Target, a bacterial MerR family transcriptional regulator: MDTELIIFNEYCQKSHTDPTFIISLEEGGLIEIRTVDGERYLLASQLRELERYSHLYYDLSINIEGIDAIHHMLERMERLQQEVSFLRRQLRRFQTKDDFFQEEY

Starting nanobody, numbered sequentially along the chain: QVQLQESGGGLVQAGGSLRLSCAASGRSLRFYDVGWYRQAPGKERELVATIEKYGGTNYADSVRGRFTIARDNAKNTVYLQMNSLNPEDTAVYYCNARREIATTGKINDYWGQGTQVTVSS

The predicted pose of the binder on its target:
């Protein structure tokens, strides 16, 4: 519904996350940090992706540029998967008149 | 936040060459797709060349084979090498840096003020 904001420093302390890592993500265009009245905030909607970026960086030793490349590749895969699903639905409309045993089971 | 400054324009005779530079300040261009656009008087702004942050390049058909776009992240600068210039290349050339924020989809889109290129016959 509404955008929920989380205080940047509080998130870093509670999650034990290095603030410089999150600043690097923002520099790379992977997340947005909002400043309101001199205080920095994270969007709550970003936290799932932030956890994934943290895993890539800390657990898999993938740098910011690599994380960005992975993000773009995953987006391309999702678009392709959506196109495949759309095309399969269109094909199925033609196939319902000419069932083939091998396809249905 | 990103300020783009074009340079290298000027007057050149047909068949000549120029190299345009787009220097950035405020943020690193390595995280942006960068493009050169041009606008001749009375015409709409048109894409000339792009270089993606991952290295892919694209060119308008009218400049393919004559122009080369290149990125130098160490100098935070993108170049447009323009060879075999003809009078139809006369225009104001603009640099553009663009990206989409991964988690929000917000578009960061920045333009320079342009540099004039004039090709005389």
């Amino acid at each position: 519904m509404d955008t929920e904001l989380i205080i940047f420093n509080e998130y870093c302390q509670k999650s034990h996350t290095d603030p410089t890592f999150i600043i690097s993500l923002e520099e790379g265009g992977l997340i947005e940090i909002r400043t309101v009245d001199g205080e920095r905030y994270l969007l709550a909607s970003q936290l799932r992706e932030l956890e994934r970026y943290s895993h890539l960086y800390y657990d898999l030793s993938i740098n910011i540029e690599g994380i960005d490349a992975i993000h773009h590749m995953l987006e391309r895969m999702e678009r392709l998967q959506q196109e495949v699903s759309f095309l399969r639905r269109q094909l199925r409309r033609f196939q319902t008149k000419d069932d083939f045993f091998q396809e249905e089971y | 936040q990103v300020q783009l400054q074009e340079s290298g324009g000027g007057l050149v005779q047909a068949g000549g060459s120029l190299r345009l530079s787009c220097a950035a300040s405020g943020r690193s261009l390595r995280f942006y797709d960068v493009g050169w656009y041009r606008q001749a008087p009375g015409k709409e702004r048109e894409l000339v060349a792009t270089i993606e942050k991952y290295g892919g390049t694209n060119y308008a058909d009218s400049v393919r084979g004559r122009f080369t776009i290149a990125r130098d992240n160490a100098k935070n600068t993108v170049y447009l090498q323009m060879n075999s210039l003809n009078p139809e290349d006369t225009a104001v050339y603009y640099c553009n840096a663009r990206r989409e924020i991964a988690t929000t989809g917000k578009i960061n889109d920045y333009w320079g003020q342009g540099t004039q290129v004039t090709v005389s016959s």

Every structure described here, and every gain, loss or lack of change in binding, is estimated by computation rather than measured.

## Step 1: Arginine at position 102

With p.Ala102Arg in CDR3, the nanobody is predicted to bind better than the starting design. Alanine forms a backbone-to-backbone hydrogen bond with the target's Gly29 and rests against its Leu30 and His71. Arginine keeps these contacts and adds salt bridges to target Asp68 and Glu75, while binder Glu100 no longer lies close to the like-charged Glu75. A long, positive side chain appears to suit this acidic patch. The variant becomes the parent, the best design so far, on which further mutations are made and judged.

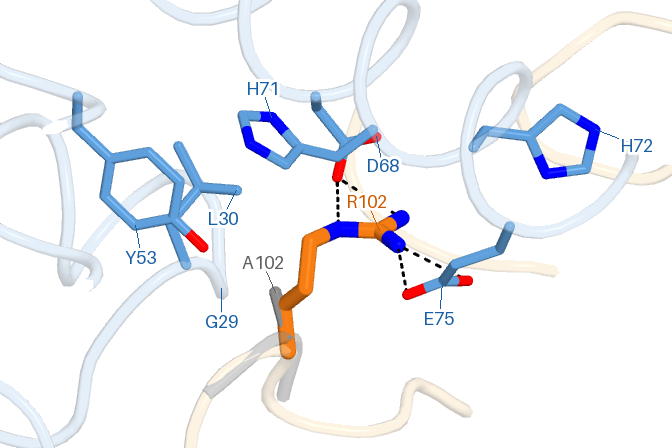
The p.Ala102Arg mutation near target Asp68, His71 and Glu75, with the old side chain gray, the new one orange and target residues blue. The close-ups each come from a single predicted structure, whose polar contacts are dashed; the description keeps to bonds found in a majority of the models.

## Step 2: Glutamine at position 99

The CDR3 mutation p.Arg99Gln leaves predicted binding about the same, and it is not retained. Glutamine gives up arginine's hydrogen bond to the backbone of target Glu26, but still bonds to the Glu27 backbone and touches Gly29. A positive charge therefore seems dispensable here.

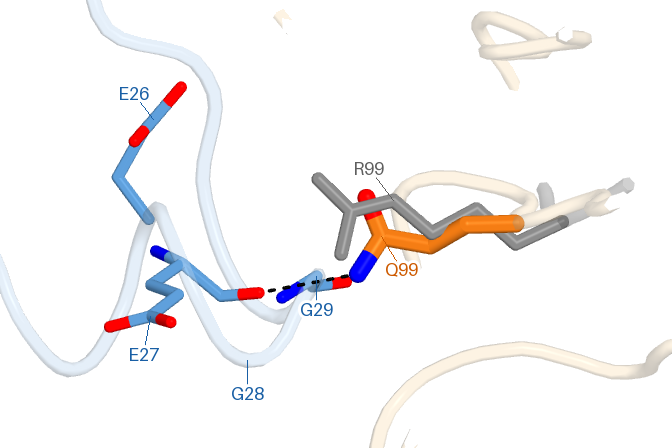
The p.Arg99Gln mutation beside target Glu26, Glu27 and Gly29.

## Step 3: Serine at position 102

Predicted binding is weaker with p.Arg102Ser, so the parent stands. Serine preserves the backbone bond and packing, and forms a hydrogen bond with target His71. This apparently cannot make up for the lost salt bridges to Asp68 and Glu75.

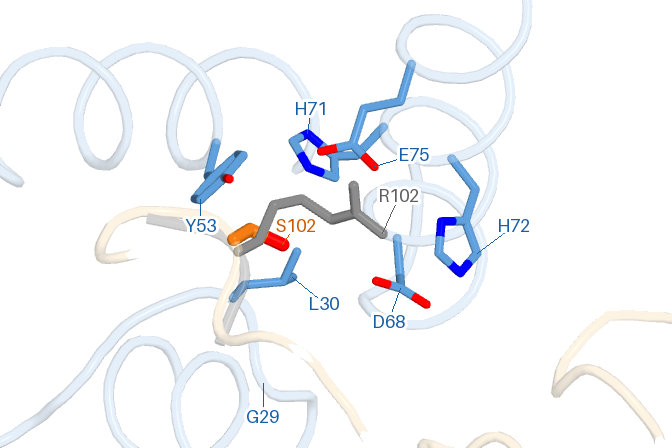
The p.Arg102Ser mutation with target Asp68, His71 and Glu75.

## Step 4: Positions 28, 31 and 101

Combining p.Ser28Leu and p.Phe31Ile in CDR1 with p.Ile101Ala in CDR3 gives a variant predicted to bind far worse. In the parent, Ser28 makes a backbone hydrogen bond to target Glu27, Phe31 covers Glu27, Gly28 and Glu65, and Ile101 lies against Gly29 and Ile31. Shrinking these hydrophobic side chains may loosen the fit, but the variant cannot be placed reliably on the target. It is discarded.

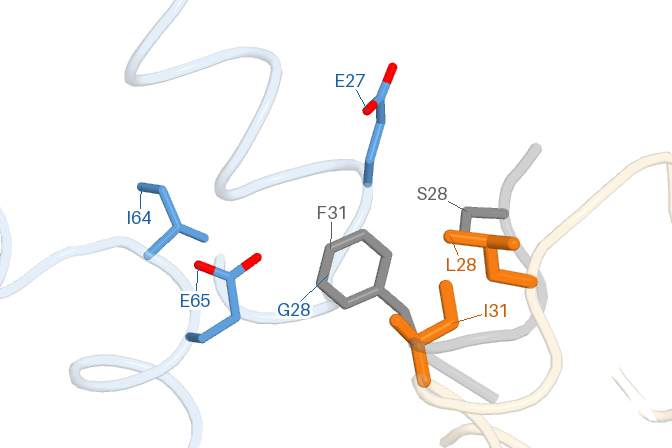
The p.Phe31Ile and p.Ser28Leu mutations near target Glu27, Gly28 and Glu65.

## Step 5: Arginine at position 28

On its own, p.Ser28Arg makes little difference to predicted binding and is set aside. The arginine replaces serine's backbone bond with salt bridges to target Glu27 and Glu65. However, binder Arg30 loses its bridge to Glu65, and binder Arg102 its bridge to Asp68, so the gains and losses may cancel.

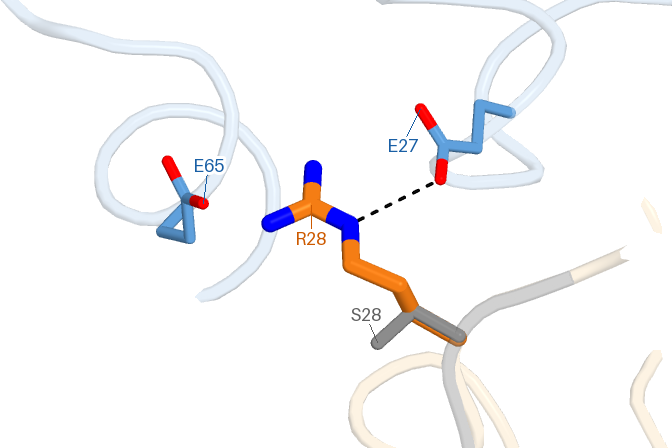
The p.Ser28Arg mutation beside target Glu27 and Glu65.

## Step 6: Lysine at position 31

A nanobody carrying p.Phe31Lys is predicted to bind worse, and phenylalanine stays. Lysine touches only target Gly28, giving up the ring's packing against Glu27 and Glu65 without forming a salt bridge to either. Despite its acidic surroundings, this position seems to need a broad packing surface more than a charge.

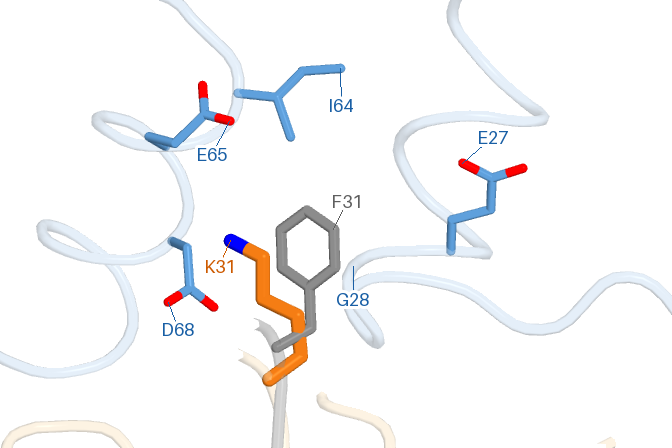
The p.Phe31Lys mutation with target Glu27, Gly28 and Glu65.

## Step 7: Positions 28, 54 and 102

Together, p.Ser28Val, the CDR2 mutation p.Tyr54Phe and p.Arg102Leu make predicted binding much weaker, and none is kept. No dependable model of the complex emerges. Leucine cannot form the salt bridges of Arg102, and phenylalanine lacks the hydroxyl of Tyr54, a residue that hydrogen-bonds to target Asp68 and Ala69. The share of each mutation is unknown.

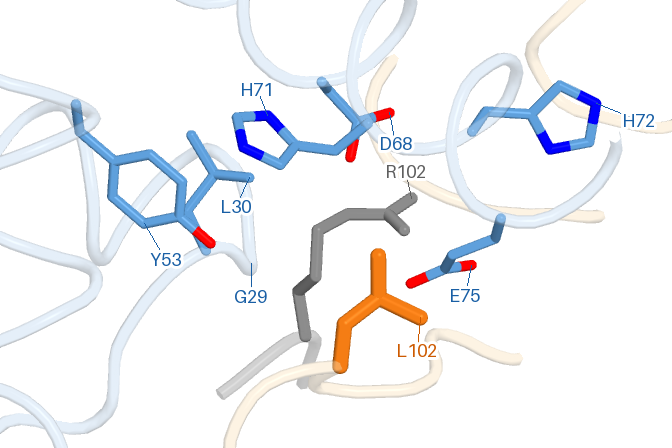
The p.Arg102Leu mutation near target Asp68 and Glu75, with the variant overlaid on the parent's pose.

## Step 8: Positions 27, 54 and 102

The combination of p.Arg27Gln, p.Tyr54Phe and p.Arg102Glu is predicted to bind far worse and is dropped. Its position on the target is uncertain. It removes the CDR1 charge that pairs with target Glu26 and Glu27 and reverses the charge facing Asp68 and Glu75, plausibly spoiling the electrostatic match.

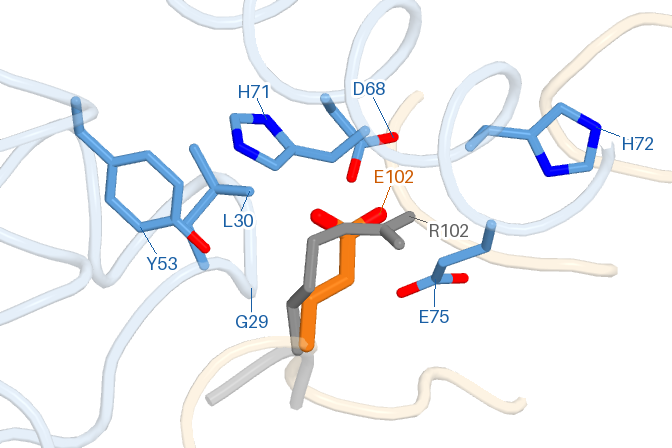
The p.Arg102Glu mutation near target Asp68 and Glu75, superimposed on the parent's pose.

## Step 9: Positions 31, 54 and 103

Predicted binding is much weaker with p.Phe31Lys, p.Tyr54Asn and p.Thr103Glu, leaving the parent in place. The CDR1 and CDR2 contacts both lose an aromatic ring. In CDR3, an acid replaces a threonine that bonds to target Leu30 and Gln46 and lies against Glu49 and Tyr53. Repulsion from Glu49 is possible, although there is no trustworthy pose to show it.

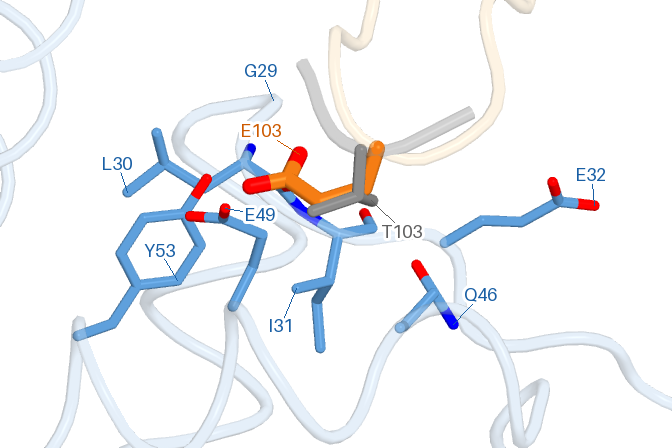
The p.Thr103Glu mutation near target Gln46, Glu49 and Tyr53, laid over the parent's pose.

## Step 10: Positions 29, 53 and 102

The variant with p.Leu29Ile, p.Lys53Arg and p.Arg102Ala is predicted to bind worse and is not pursued. Binder residue 29 makes no stable target contact in either form, and arginine at CDR2 position 53 preserves lysine's salt bridge to target Asp68. The likeliest cause is the return to Ala102, which gives up the salt bridges gained in step 1.

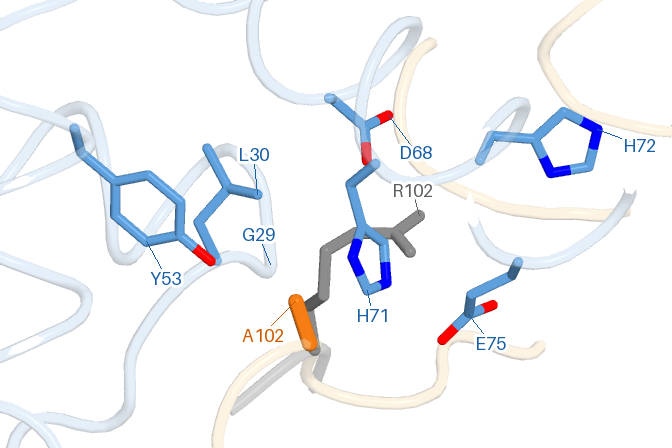
The p.Arg102Ala mutation with target Asp68, His71 and Glu75.

## Step 11: Positions 54, 99 and 100

With p.Tyr54Phe, p.Arg99Gln and p.Glu100Arg, predicted binding is stronger, and all three pass into the new parent. Phe54 loses tyrosine's hydrogen bonds but still packs against target Asp68, Ala69 and His72, while Gln99 holds the Glu27 backbone. Where Glu100 only grazed target Gly29, arginine forms a salt bridge with Glu75. Binder Arg102 leaves Asp68 and now engages target Glu49 and Tyr53. Exchanging an acid for a base beside an acidic surface may help, but that mutation is not tested alone.

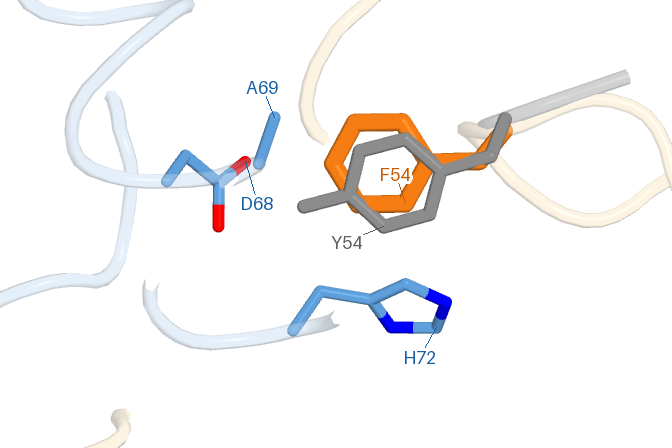
The p.Tyr54Phe mutation beside target Asp68, Ala69 and His72.

## Step 12: Lysine at position 100

Predicted binding is essentially unchanged by p.Arg100Lys, and arginine remains. Lysine loses the salt bridge to target Glu75 and merely brushes Gly29. That bridge thus seems to matter little, and any benefit at this position may come from overall charge.

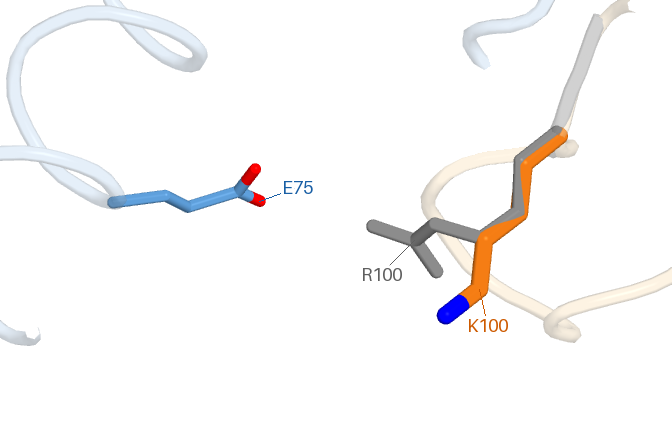
The p.Arg100Lys mutation and target Glu75.

## Step 13: Serine at position 99

The single mutation p.Gln99Ser makes predicted binding much weaker and is rejected. Serine loses both the hydrogen bond to the target's Glu27 backbone and the packing on Gly29. Binder Arg102 also lets go of target Glu49 and Tyr53. Since arginine and glutamine both serve at position 99, the requirement is probably a hydrogen-bond donor long enough to reach the target and steady the loop.

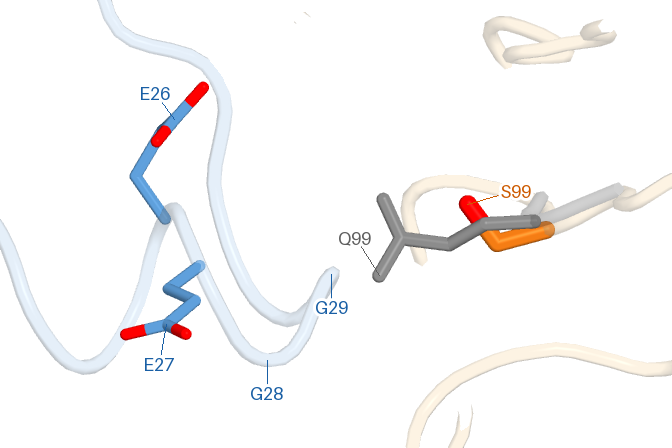
The p.Gln99Ser mutation near target Glu27 and Gly29.

## Step 14: Positions 29, 31 and 101

Introducing p.Leu29Ile, p.Phe31Trp and p.Ile101Val yields a design predicted to bind better, which becomes the parent. Tryptophan keeps phenylalanine's contacts with target Glu27, Gly28, Ile64 and Glu65 and extends to Asp68. Valine gives up target Gly29 but stays against Ile31 and Glu32, and binder Ile29 has no lasting contact. The larger ring is a plausible source of the gain, though the three effects cannot be separated.

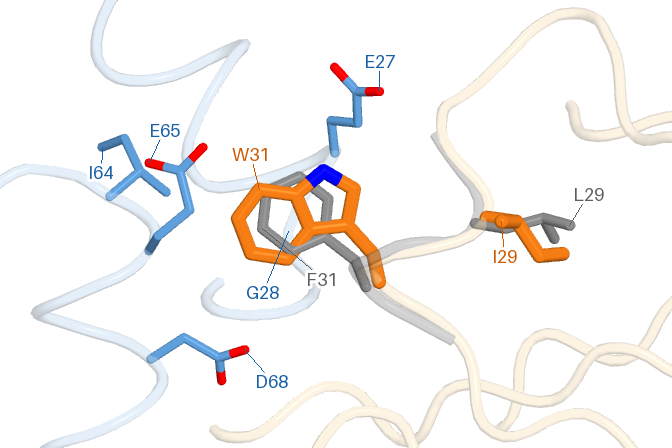
The p.Phe31Trp and p.Leu29Ile mutations with target Glu27, Ile64, Glu65 and Asp68.

## Step 15: Positions 31, 101 and 102

With p.Trp31Lys, p.Val101Ser and p.Arg102Asn, the nanobody is predicted to bind far worse, and the parent is kept. No reliable binding arrangement is found. The mutations remove the CDR1 ring, the nonpolar contact with target Ile31 and the charge that pairs with Glu49 and Glu75, probably undermining several anchors at once.

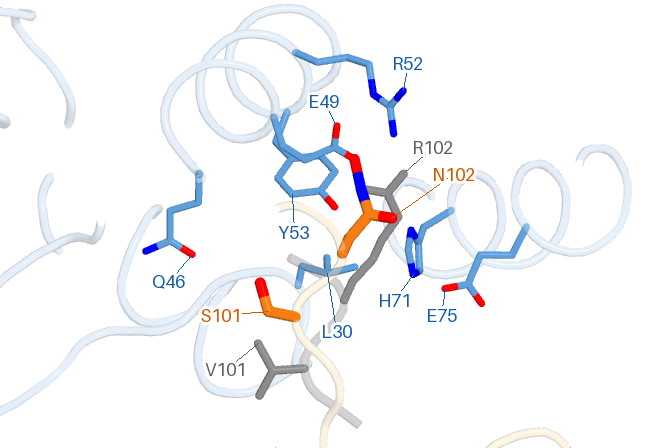
The p.Arg102Asn and p.Val101Ser mutations near target Leu30, Glu49, Tyr53 and Glu75.

## Step 16: Glutamate at position 102

Made alone, p.Arg102Glu gives much weaker predicted binding and is discarded. The backbone bond to target Gly29 survives, but the salt bridges, the hydrogen bond to Tyr53 and the packing on His71 disappear. The new carboxylate sits close to target Asp68 and Glu75, so repulsion probably adds to the lost attraction.

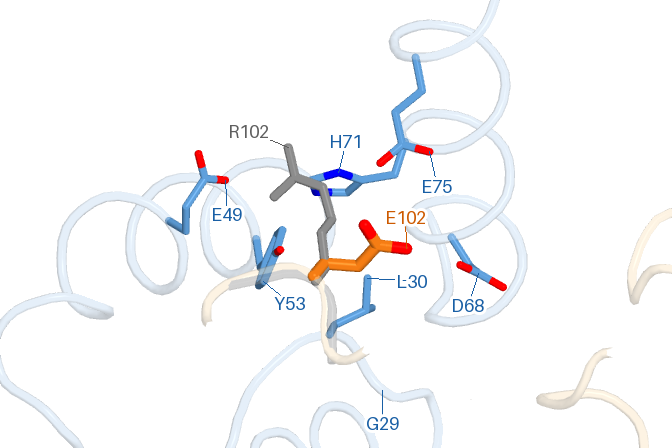
The p.Arg102Glu mutation among target Glu49, Asp68 and Glu75.

## Step 17: Positions 100, 102 and 103

The CDR3 mutations p.Arg100Ser, p.Arg102Gly and p.Thr103Trp produce a variant predicted to bind far worse, which is not adopted. Residue 100 scarcely meets the target in this parent or the variant, while Gly102 retains only the backbone bond. Trp103 trades threonine's hydrogen bond to target Gln46 for packing on His71, Leu74 and Glu75. That added bulk apparently fails to offset the lost charges and contacts.

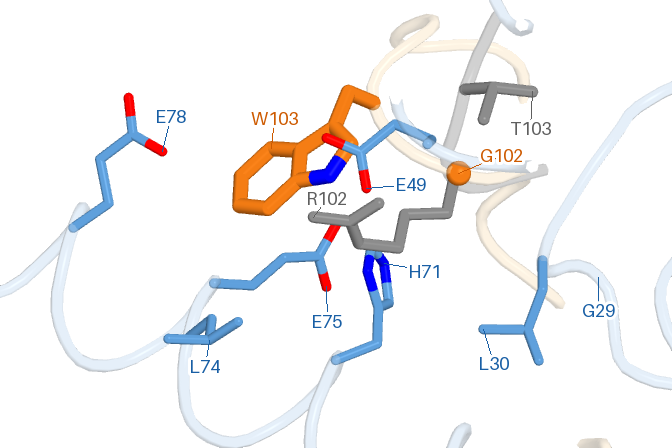
The p.Thr103Trp and p.Arg102Gly mutations with target Glu49, His71, Leu74 and Glu75.

## Step 18: Lysine at position 102

Predicted binding is weaker with p.Arg102Lys, so arginine stays. Lysine maintains the packing and the salt bridge to target Glu75 but loses Glu49 and Tyr53. Charge alone seems insufficient, as arginine's broad guanidinium group can engage more partners at once.

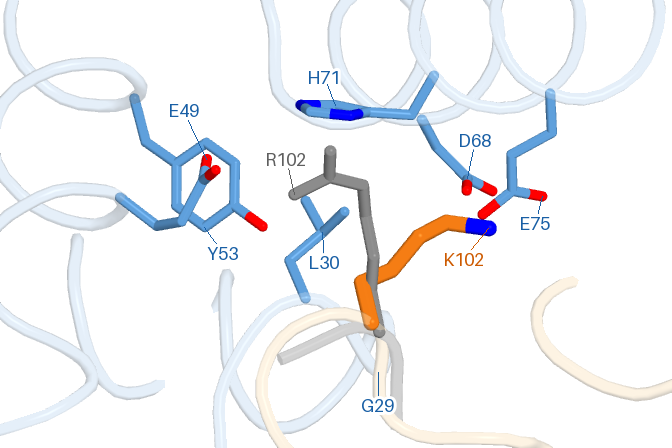
The p.Arg102Lys mutation beside target Glu49, Tyr53 and Glu75.

## Step 19: Positions 53, 54 and 104

A design combining p.Lys53Arg, p.Phe54Leu and p.Thr104Ala is predicted to bind far worse and does not replace the parent. Arg53 keeps the salt bridge to target Asp68, but Leu54 no longer packs against that residue. Ala104 loses threonine's hydrogen bond to target Glu32 and its contact with Gln46, and binder Val101 slips off target Ile31 and Glu32. Reduced contact in both CDR2 and CDR3 may explain the decline.

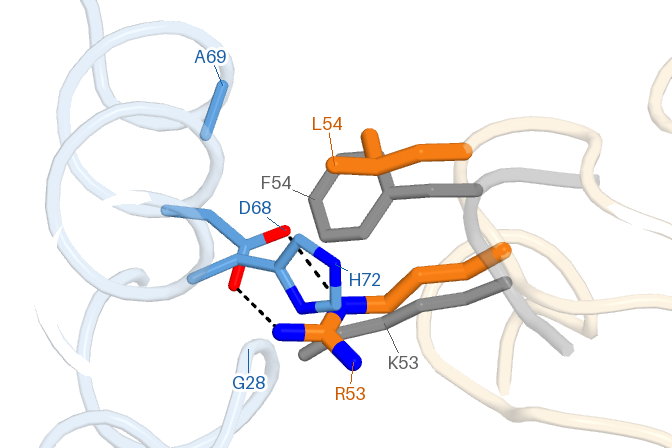
The p.Phe54Leu and p.Lys53Arg mutations with target Asp68, Ala69 and His72.

## What the predictions favor

The best design overall comes from step 14 and carries p.Leu29Ile, p.Phe31Trp, p.Tyr54Phe, p.Arg99Gln, p.Glu100Arg, p.Ile101Val and p.Ala102Arg. It is predicted to bind far better than the starting nanobody, and its interface is modelled with confidence.

Final sequence: QVQLQESGGGLVQAGGSLRLSCAASGRSIRWYDVGWYRQAPGKERELVATIEKFGGTNYADSVRGRFTIARDNAKNTVYLQMNSLNPEDTAVYYCNARQRVRTTGKINDYWGQGTQVTVSS

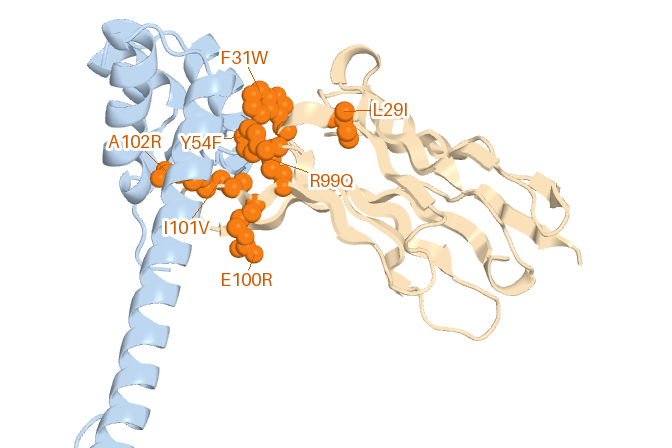
The final complex, with the target pale blue, the binder pale orange and side chains that differ from the start shown as orange spheres.

Against this acidic surface, the predictions most clearly favor arginine at binder position 102, with its backbone bonded to target Gly29 and its side chain reaching Glu49, Tyr53 and Glu75. They also favor a long hydrogen-bond donor at 99, glutamine or arginine, and an aromatic ring at 31 over the target's Glu27, Gly28, Ile64 and Glu65.

Other preferences rest on combined mutations and are less certain. These are an aromatic ring at binder position 54 against target Asp68, Ala69 and His72, a branched hydrophobic residue at 101 against target Ile31, and threonines at 103 and 104 bonding to target Gln46 and Glu32. Basic residues at binder positions 27 and 53 pair with target Glu26 and Asp68, and either arginine or lysine serves at 100.

The predictions argue against an acid or a small side chain at binder position 102, serine at 99 and lysine at 31. Added positive charge appears most useful where it reaches an acidic partner without displacing existing salt bridges or aromatic packing.